The starting design is a nanobody (VHH) modelled against ferrous iron transport protein A from Micrococcales. All structures and effects on binding described here are computed predictions, not laboratory measurements. Residues are numbered sequentially along each chain, without an antibody numbering scheme.

Target sequence: MTLHESPVGASFRVTAVRLSAPAALRLSEMGIRLGTLAYVSQRAAFGGRVVAVAGSRFALDGGTAGLIDVEALAGRP

Starting design: QVQLVESGGGLVQPGGSLRLSCAASGFNFSDISFAWFRQAPGKEREGVSWLSAFGSSATYVDSVKDRFTISRHNANNTVYLQMNMLKPEDTAIYYCAAPHAITRLRYGGPTVYWGQGTQVTVSS

Computed backbone of the complex, before any changes:
Amino acid sequence: MTLHESPVGASFRVTAVRLSAPAALRLSEMGIRLGTLAYVSQRAAFGGRVVAVAGSRFALDGGTAGLIDVEALAGRP
Amino acid sequence: QVQLVESGGGLVQPGGSLRLSCAASGFNFSDISFAWFRQAPGKEREGVSWLSAFGSSATYVDSVKDRFTISRHNANNTVYLQMNMLKPEDTAIYYCAAPHAITRLRYGGPTVYWGQGTQVTVSS
Repeated sequence: MTLHESPVGASFRVTAVRLSAPAALRLSEMGIRLGTLAYVSQRAAFGGRVVAVAGSRFALDGGTAGLIDVEALAGRP
Repeated sequence: QVQLVESGGGLVQPGGSLRLSCAASGFNFSDISFAWFRQAPGKEREGVSWLSAFGSSATYVDSVKDRFTISRHNANNTVYLQMNMLKPEDTAIYYCAAPHAITRLRYGGPTVYWGQGTQVTVSS
């Protein structure tokens, strides 16, 4: 599934980043890359997601979220 | 200081074309997602088109699909909305919005920035 489909409170692992090289690099600089563990902390405007990664929160637009593949972790709400 | 400035509105006949521009300043332009909204007299503001950060995807409301095209030009920090085959129903004030950049948040949720709007009138 994608990050766009993940509910608030869901914990996940990033399994793919299907973005252009510049976008993927920008996310990697923020700590979001293949294998990253994170959770969805809130919805954002217009289909966006706020994710919590390593003590920081990051906003992602809905289109970007739809191009990040994730696997849900056990115990998700 | 973050600013979005729309231009390119005007009066056009049905079937005509206009290109709206949204000049963005105070942003890292590549990191920004963009949207066009419109508000017709007596109606609520509605979304028209959305462009993801880095331009990875574009989305359109069904009523404008195949007639409107959203694009970005990084060299001049400008987002465009090309509007073809215009109809009287497209008459509205069109707003550029930056719903959020790809960014680290310090407080609360992400901020949505709005332009001042540009009038589009489709009339014989």

The binder's CDR3 runs along a target strand, with Thr103 and Leu105 forming backbone hydrogen bonds to target Ala59 and Arg57. Binder Ile102 rests against target Arg26, Met30, Leu60 and Thr64, while binder Phe37, Pro99 and Val112 gather around target Phe46. CDR2 lies beside the target's helices, and Asp31 of CDR1 forms a salt bridge with target Arg26. Each trial changes the template, meaning the best design so far, and all changes are in the binder.

Trial 1 makes Ile102Met and Leu105Met, and predicted binding stays about the same. Flexible methionines replace branched side chains that lie against target Met30 and Leu60 (position 102) and Val50, Arg57 and Ala59 (position 105). The variant cannot be placed with confidence, so its contacts are unknown. The template stands.

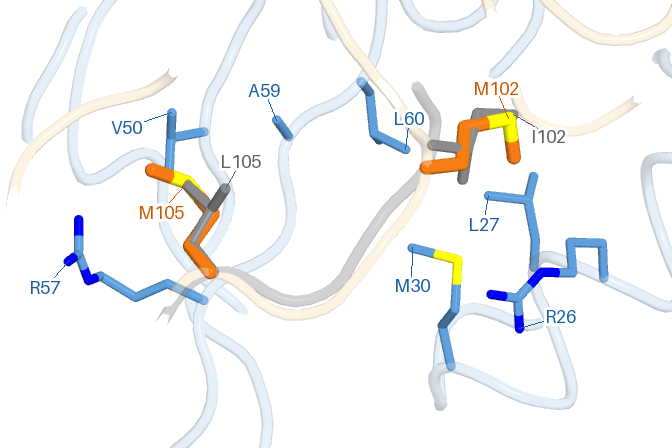
Ile102Met and Leu105Met near target Met30, Leu60, Val50 and Arg57, with old side chains in gray, new ones in orange and target residues in blue. In every panel, a dashed line is a polar contact in that particular model; the discussion ignores those that don't recur across predictions.

In trial 2, Pro99Thr and Ile102Leu are predicted to boost binding. Thr99 keeps proline's contact with target Phe46. Leu102 gives up target Thr64 but reaches Leu27 and hydrogen-bonds through its backbone to Arg26, suggesting that leucine's shape suits this largely hydrophobic patch. Binder Ser33 and Ser52 also gain hydrogen bonds to target Asp61. Neither change can be credited alone, and both enter the template.

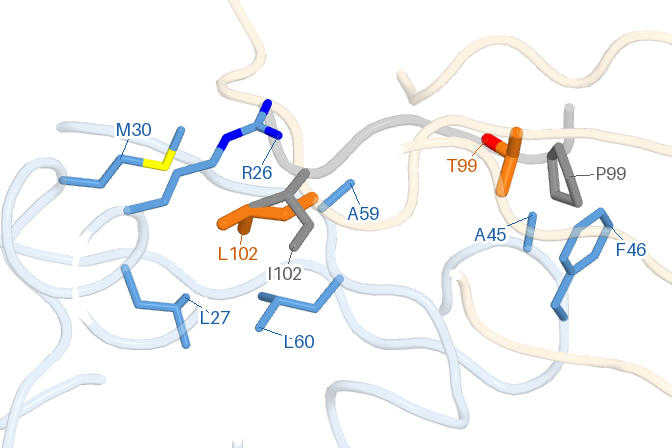
Ile102Leu and Pro99Thr with target Arg26, Leu27, Met30, Phe46 and Leu60.

Trial 3 introduces Ala53Leu and Thr103Gly, and the modelled interface deteriorates sharply. Leu53 gains a backbone hydrogen bond to target Asp61, which alanine only grazes, and Gly103 keeps the backbone pairing with target Ala59. However, binder Ser33 loses its hold on target Phe46 and Asp61, and Leu102 loses its bond to target Arg26. These losses may outweigh the gains, and the pair is dropped.

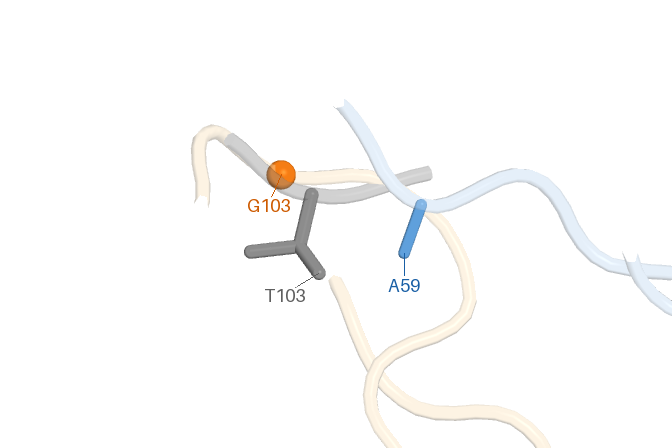
Thr103Gly beside target Ala59.

Leu102His and Thr103Phe, in trial 4, are predicted to diminish binding greatly. No reliable pose emerges, but a polar histidine ring is plausibly a poor substitute for leucine against target Leu27, Met30 and Leu60. The bulky phenylalanine beside target Ala59 may also contribute. Neither is kept.

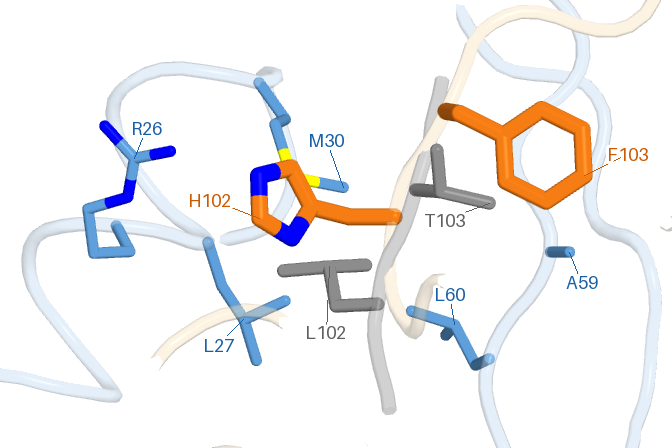
Leu102His and Thr103Phe with target Leu27, Met30, Ala59 and Leu60.

With Ala97Val and Ala101Leu in trial 5, the modelled interface deteriorates severely. In the template, Ala97 touches target Phe46 and Ala101 pairs its backbone with target Asp61. One or both sites may lack room for a larger side chain, though the variant's position is too uncertain to confirm this. Both alanines stay.

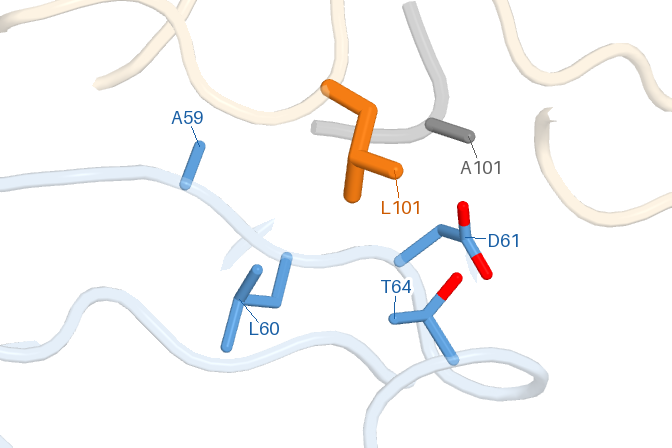
Ala101Leu among target Ala59, Leu60, Asp61 and Thr64.

Trial 6 combines Ser52Thr with Thr99Ile and is predicted to diminish binding. Ser52 hydrogen-bonds to target Asp61 and Thr64, whereas Thr52 merely rests on Asp61 and Gly63, perhaps because its extra methyl group misaligns the hydroxyl. Ile99 still contacts target Phe46. The template is unchanged.

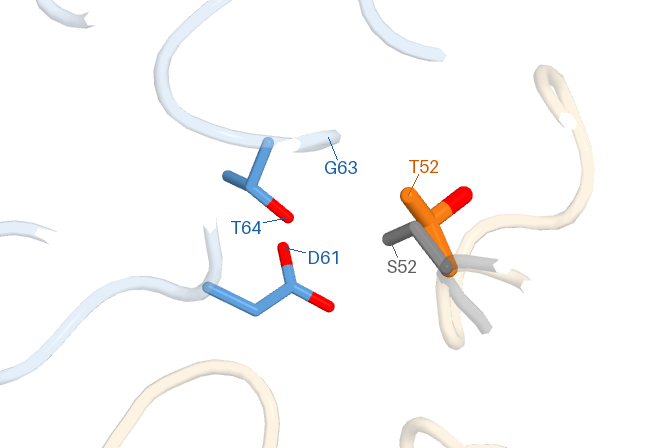
Ser52Thr beside target Asp61, Gly63 and Thr64.

The modelled interface improves in trial 7, with Phe54Leu and Leu105Val. Leu54, in CDR2, stays on target Ala23 but leaves Thr64. Val105 keeps the backbone bond to target Arg57 and trades contacts with Val50 and Ala59 for Phe58, while binder Arg106 gains a backbone hydrogen bond to target Arg57. Valine favors extended backbones and may help this segment lie along the strand. Both changes are carried forward.

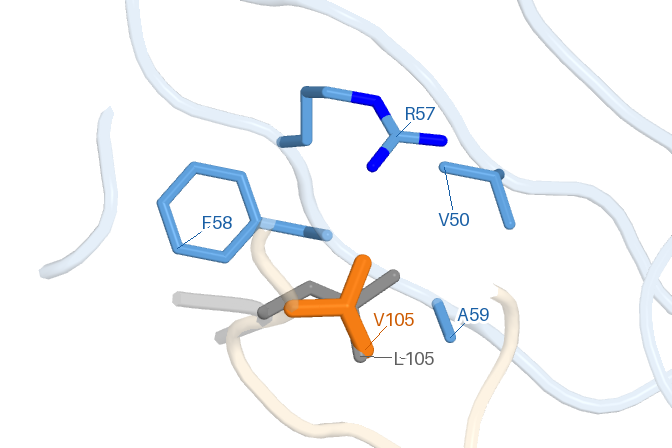
Leu105Val with target Val50, Arg57, Phe58 and Ala59.

In trial 8, Ser33Asn and Thr103Asn are predicted to diminish binding. Asn33 still touches target Phe46 and Asp61 but lacks serine's hydrogen bond to Asp61. Asn103 stays paired with target Ala59, yet binder Ala101 loses its backbone bond to target Asp61 and Leu102 slips off target Leu60. This looser fit may explain the result, and the pair is set aside.

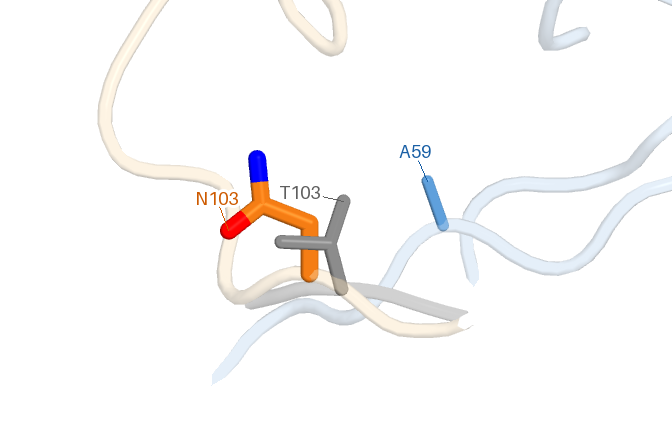
Thr103Asn beside target Ala59.

Trial 9, Trp50Leu with Tyr107Trp, leaves the modelled interface essentially unchanged in quality. Leu50 preserves tryptophan's contact with target Phe46 and adds Gly62, so a large ring seems dispensable here. Trp107, like tyrosine, only brushes target Arg57. The template is retained.

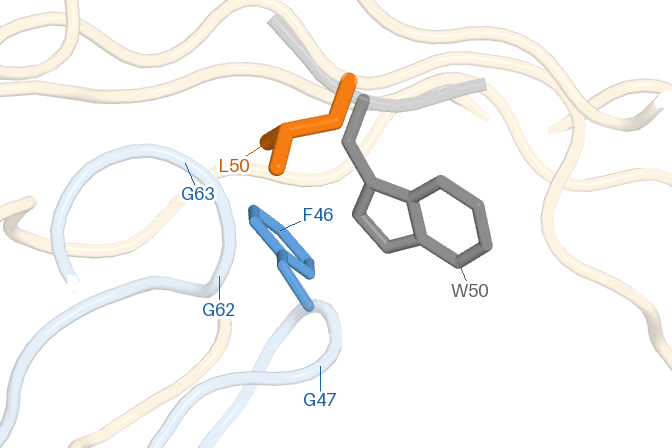
Trp50Leu near target Phe46, Gly47, Gly62 and Gly63.

Ser52Glu and Val105Gln are predicted to diminish binding substantially in trial 10. The binder shifts, and Glu52 leaves serine's site at target Asp61 and Gly63 to contact Leu19 and Leu67 and hydrogen-bond to Ser20. A longer, negatively charged side chain is probably unwelcome beside an aspartate. Gln105 keeps its backbone bond to target Arg57 but exchanges Phe58 for Val50, and binder Arg106 loses its bond to Arg57. Both changes are discarded.

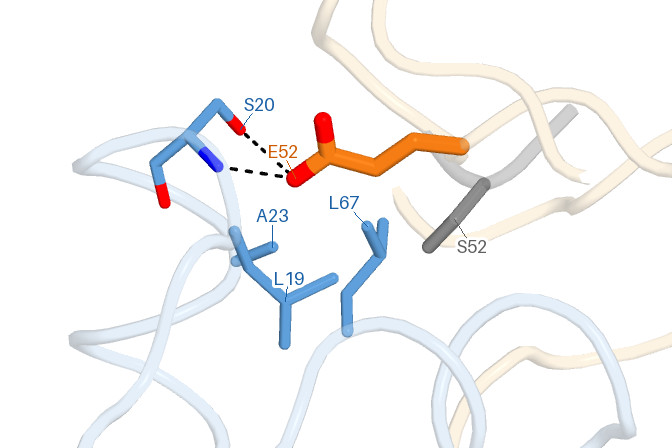
Ser52Glu with target Leu19, Ser20, Ala23 and Leu67, the old binder being laid onto the new pose.

In trial 11, Ala53Arg and Thr103Phe make the modelled interface deteriorate markedly. Arg53 finds no lasting partner, despite alanine's proximity to the acidic target Asp61. Phe103 retains the backbone bond to target Ala59, but binder Arg106 and Pro110 lose their contacts with target Arg57 and Ala59, respectively. Threonine's preference for strand geometry may help seat CDR3, although its role is not isolated. The template stands.

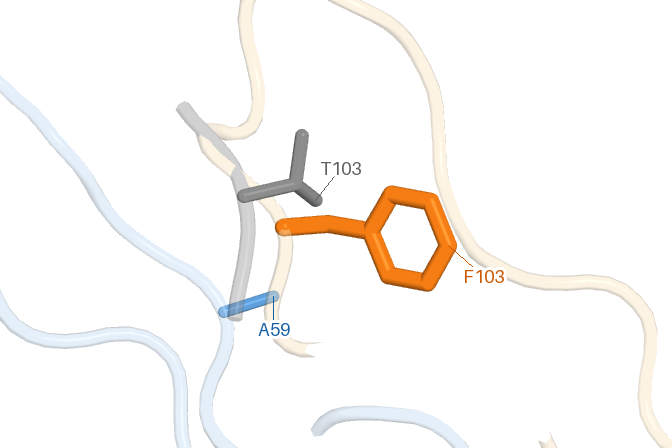
Thr103Phe beside target Ala59.

Trial 12 pairs Thr99Met with Tyr107Glu, which is predicted to diminish binding. Met99 reaches beyond target Phe46 to Ala45 and Asp61, while Glu107 stays at the fringe of target Arg57 without forming a salt bridge. The added contacts do not explain the decline, and neither change is adopted.

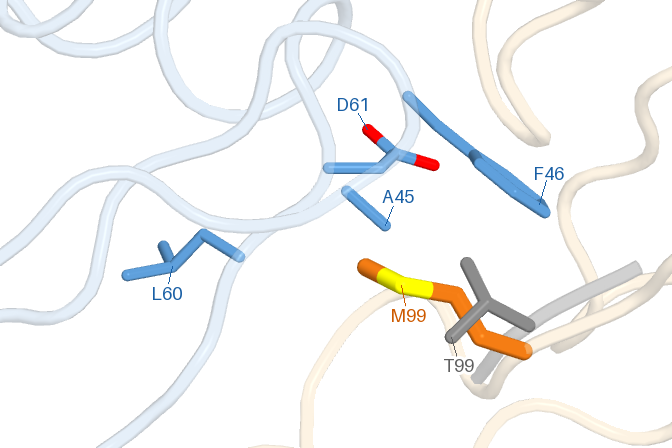
Thr99Met with target Ala45, Phe46, Leu60 and Asp61.

With Thr99Ile and Val105Tyr in trial 13, the modelled interface deteriorates steeply. No dependable pose is found. Tyrosine may be too bulky for valine's place against target Arg57 and Phe58, though isoleucine beside target Phe46 may share the blame. Thr99 and Val105 remain.

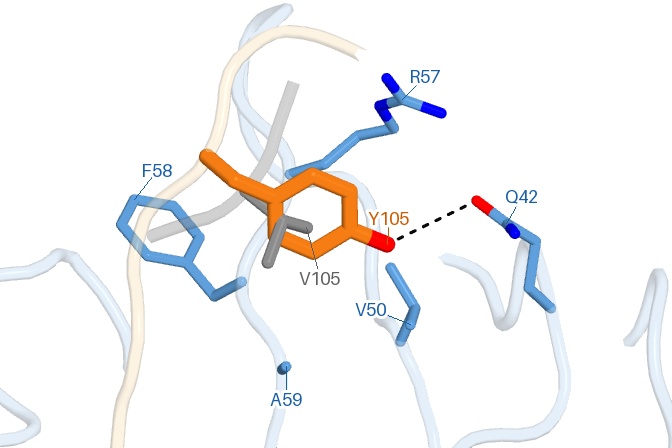
Val105Tyr among target Gln42, Val50, Arg57, Phe58 and Ala59.

Leu102Ile and Tyr107Arg, in trial 14, are predicted to diminish binding. Ile102 keeps leucine's contacts with target Leu27, Met30 and Leu60, and adds Thr64 and a backbone bond to Arg26. Arg107 loses tyrosine's light touch on target Gln42 and Arg57, and binder Arg106 loses its bond to Arg57. Repulsion between like charges is one possible cause, so the loss cannot be pinned on isoleucine. The pair is dropped.

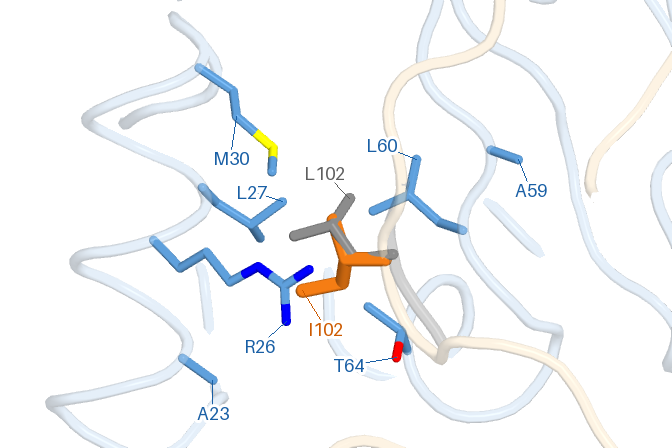
Leu102Ile with target Arg26, Leu27, Met30, Leu60 and Thr64.

Trial 15 makes Ser56Gly and Thr99Val, and predicted binding holds roughly level. Binder position 56 has no steady contact before or after. Valine, similar in shape to threonine, still rests on target Phe46, suggesting that the hydroxyl is not essential. The template is kept.

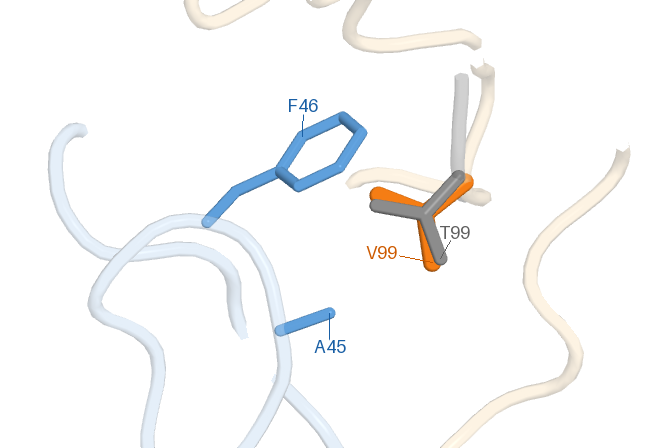
Thr99Val beside target Ala45 and Phe46.

In trial 16, Asp31Ile and Gly55Ser are predicted to boost binding. Asp31 by now only skims target Arg26, as does Ile31, so no steady salt bridge is sacrificed. Ser55 settles against target Gly63 and Leu67, which glycine scarcely reaches. Filling this small gap is a plausible source of the gain, though the changes are not tested separately. Both join the template.

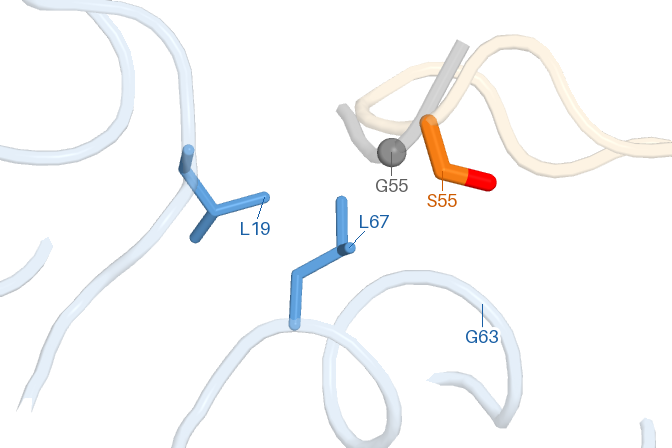
Gly55Ser near target Leu19, Gly63 and Leu67.

The modelled interface deteriorates in trial 17, with Ile31Leu and Gly109Pro. Leu31 remains marginal to target Arg26, and Pro109 grazes target Gln42 and Arg43 where glycine grazes Gln42 and Val50. These faint contacts explain little, though proline may restrict a backbone shape that glycine allows. Neither change is kept.

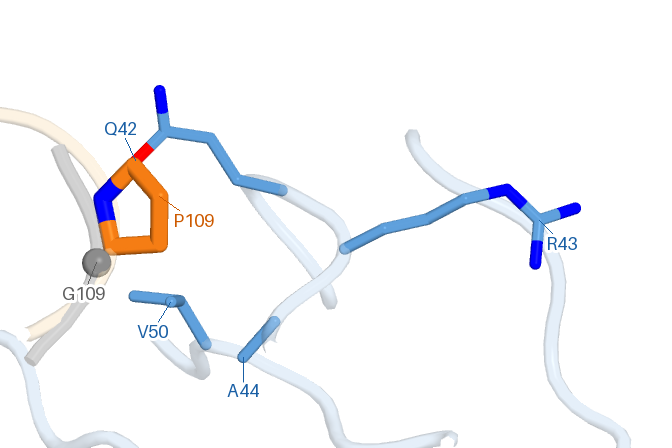
Gly109Pro near target Gln42, Arg43, Ala44 and Val50.

The best design overall comes from trial 16 and carries Asp31Ile, Phe54Leu, Gly55Ser, Pro99Thr, Ile102Leu and Leu105Val. It is predicted to bind far better than the starting design, and its modelled interface is of moderate confidence.

Final design: QVQLVESGGGLVQPGGSLRLSCAASGFNFSIISFAWFRQAPGKEREGVSWLSALSSSATYVDSVKDRFTISRHNANNTVYLQMNMLKPEDTAIYYCAATHALTRVRYGGPTVYWGQGTQVTVSS

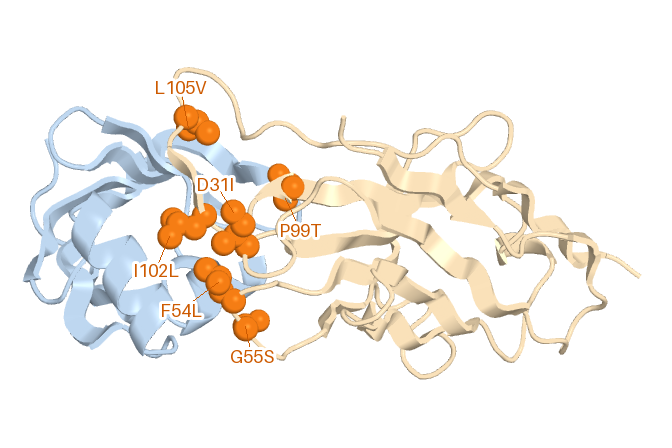
The whole final complex, with the target in pale blue, the binder in pale orange and side chains that differ from the start as orange spheres.

For this target, the predictions favor a CDR3 whose backbone pairs with the strand and adjoining loop: binder Ala101 with target Asp61, Thr103 with Ala59, and Val105 with Arg57. The preferred side chains are compact, with alanine at 101 and the beta-branched threonine and valine at 103 and 105. Binder position 102 favors an aliphatic residue, leucine in the best design, against target Arg26, Leu27, Met30 and Leu60.

Target Phe46 is enclosed by binder Ser33, Ala35, Phe37, Trp50, Ala97 and Thr99, with leucine apparently tolerated at 50 and valine at 99. The predictions also favor serines at binder positions 33 and 52 to hydrogen-bond with target Asp61, leucine at 54 against target Ala23, and serine at 55 against target Gly63 and Leu67.

Because every change is made in a pair, the case against any single one is tentative. The predictions nonetheless argue against enlarging binder positions 33, 52, 53, 97 and 101, replacing Thr103, or using isoleucine or methionine at 99. They also disfavor histidine at 102, glutamine or tyrosine at 105, a charge at 107 and proline at 109.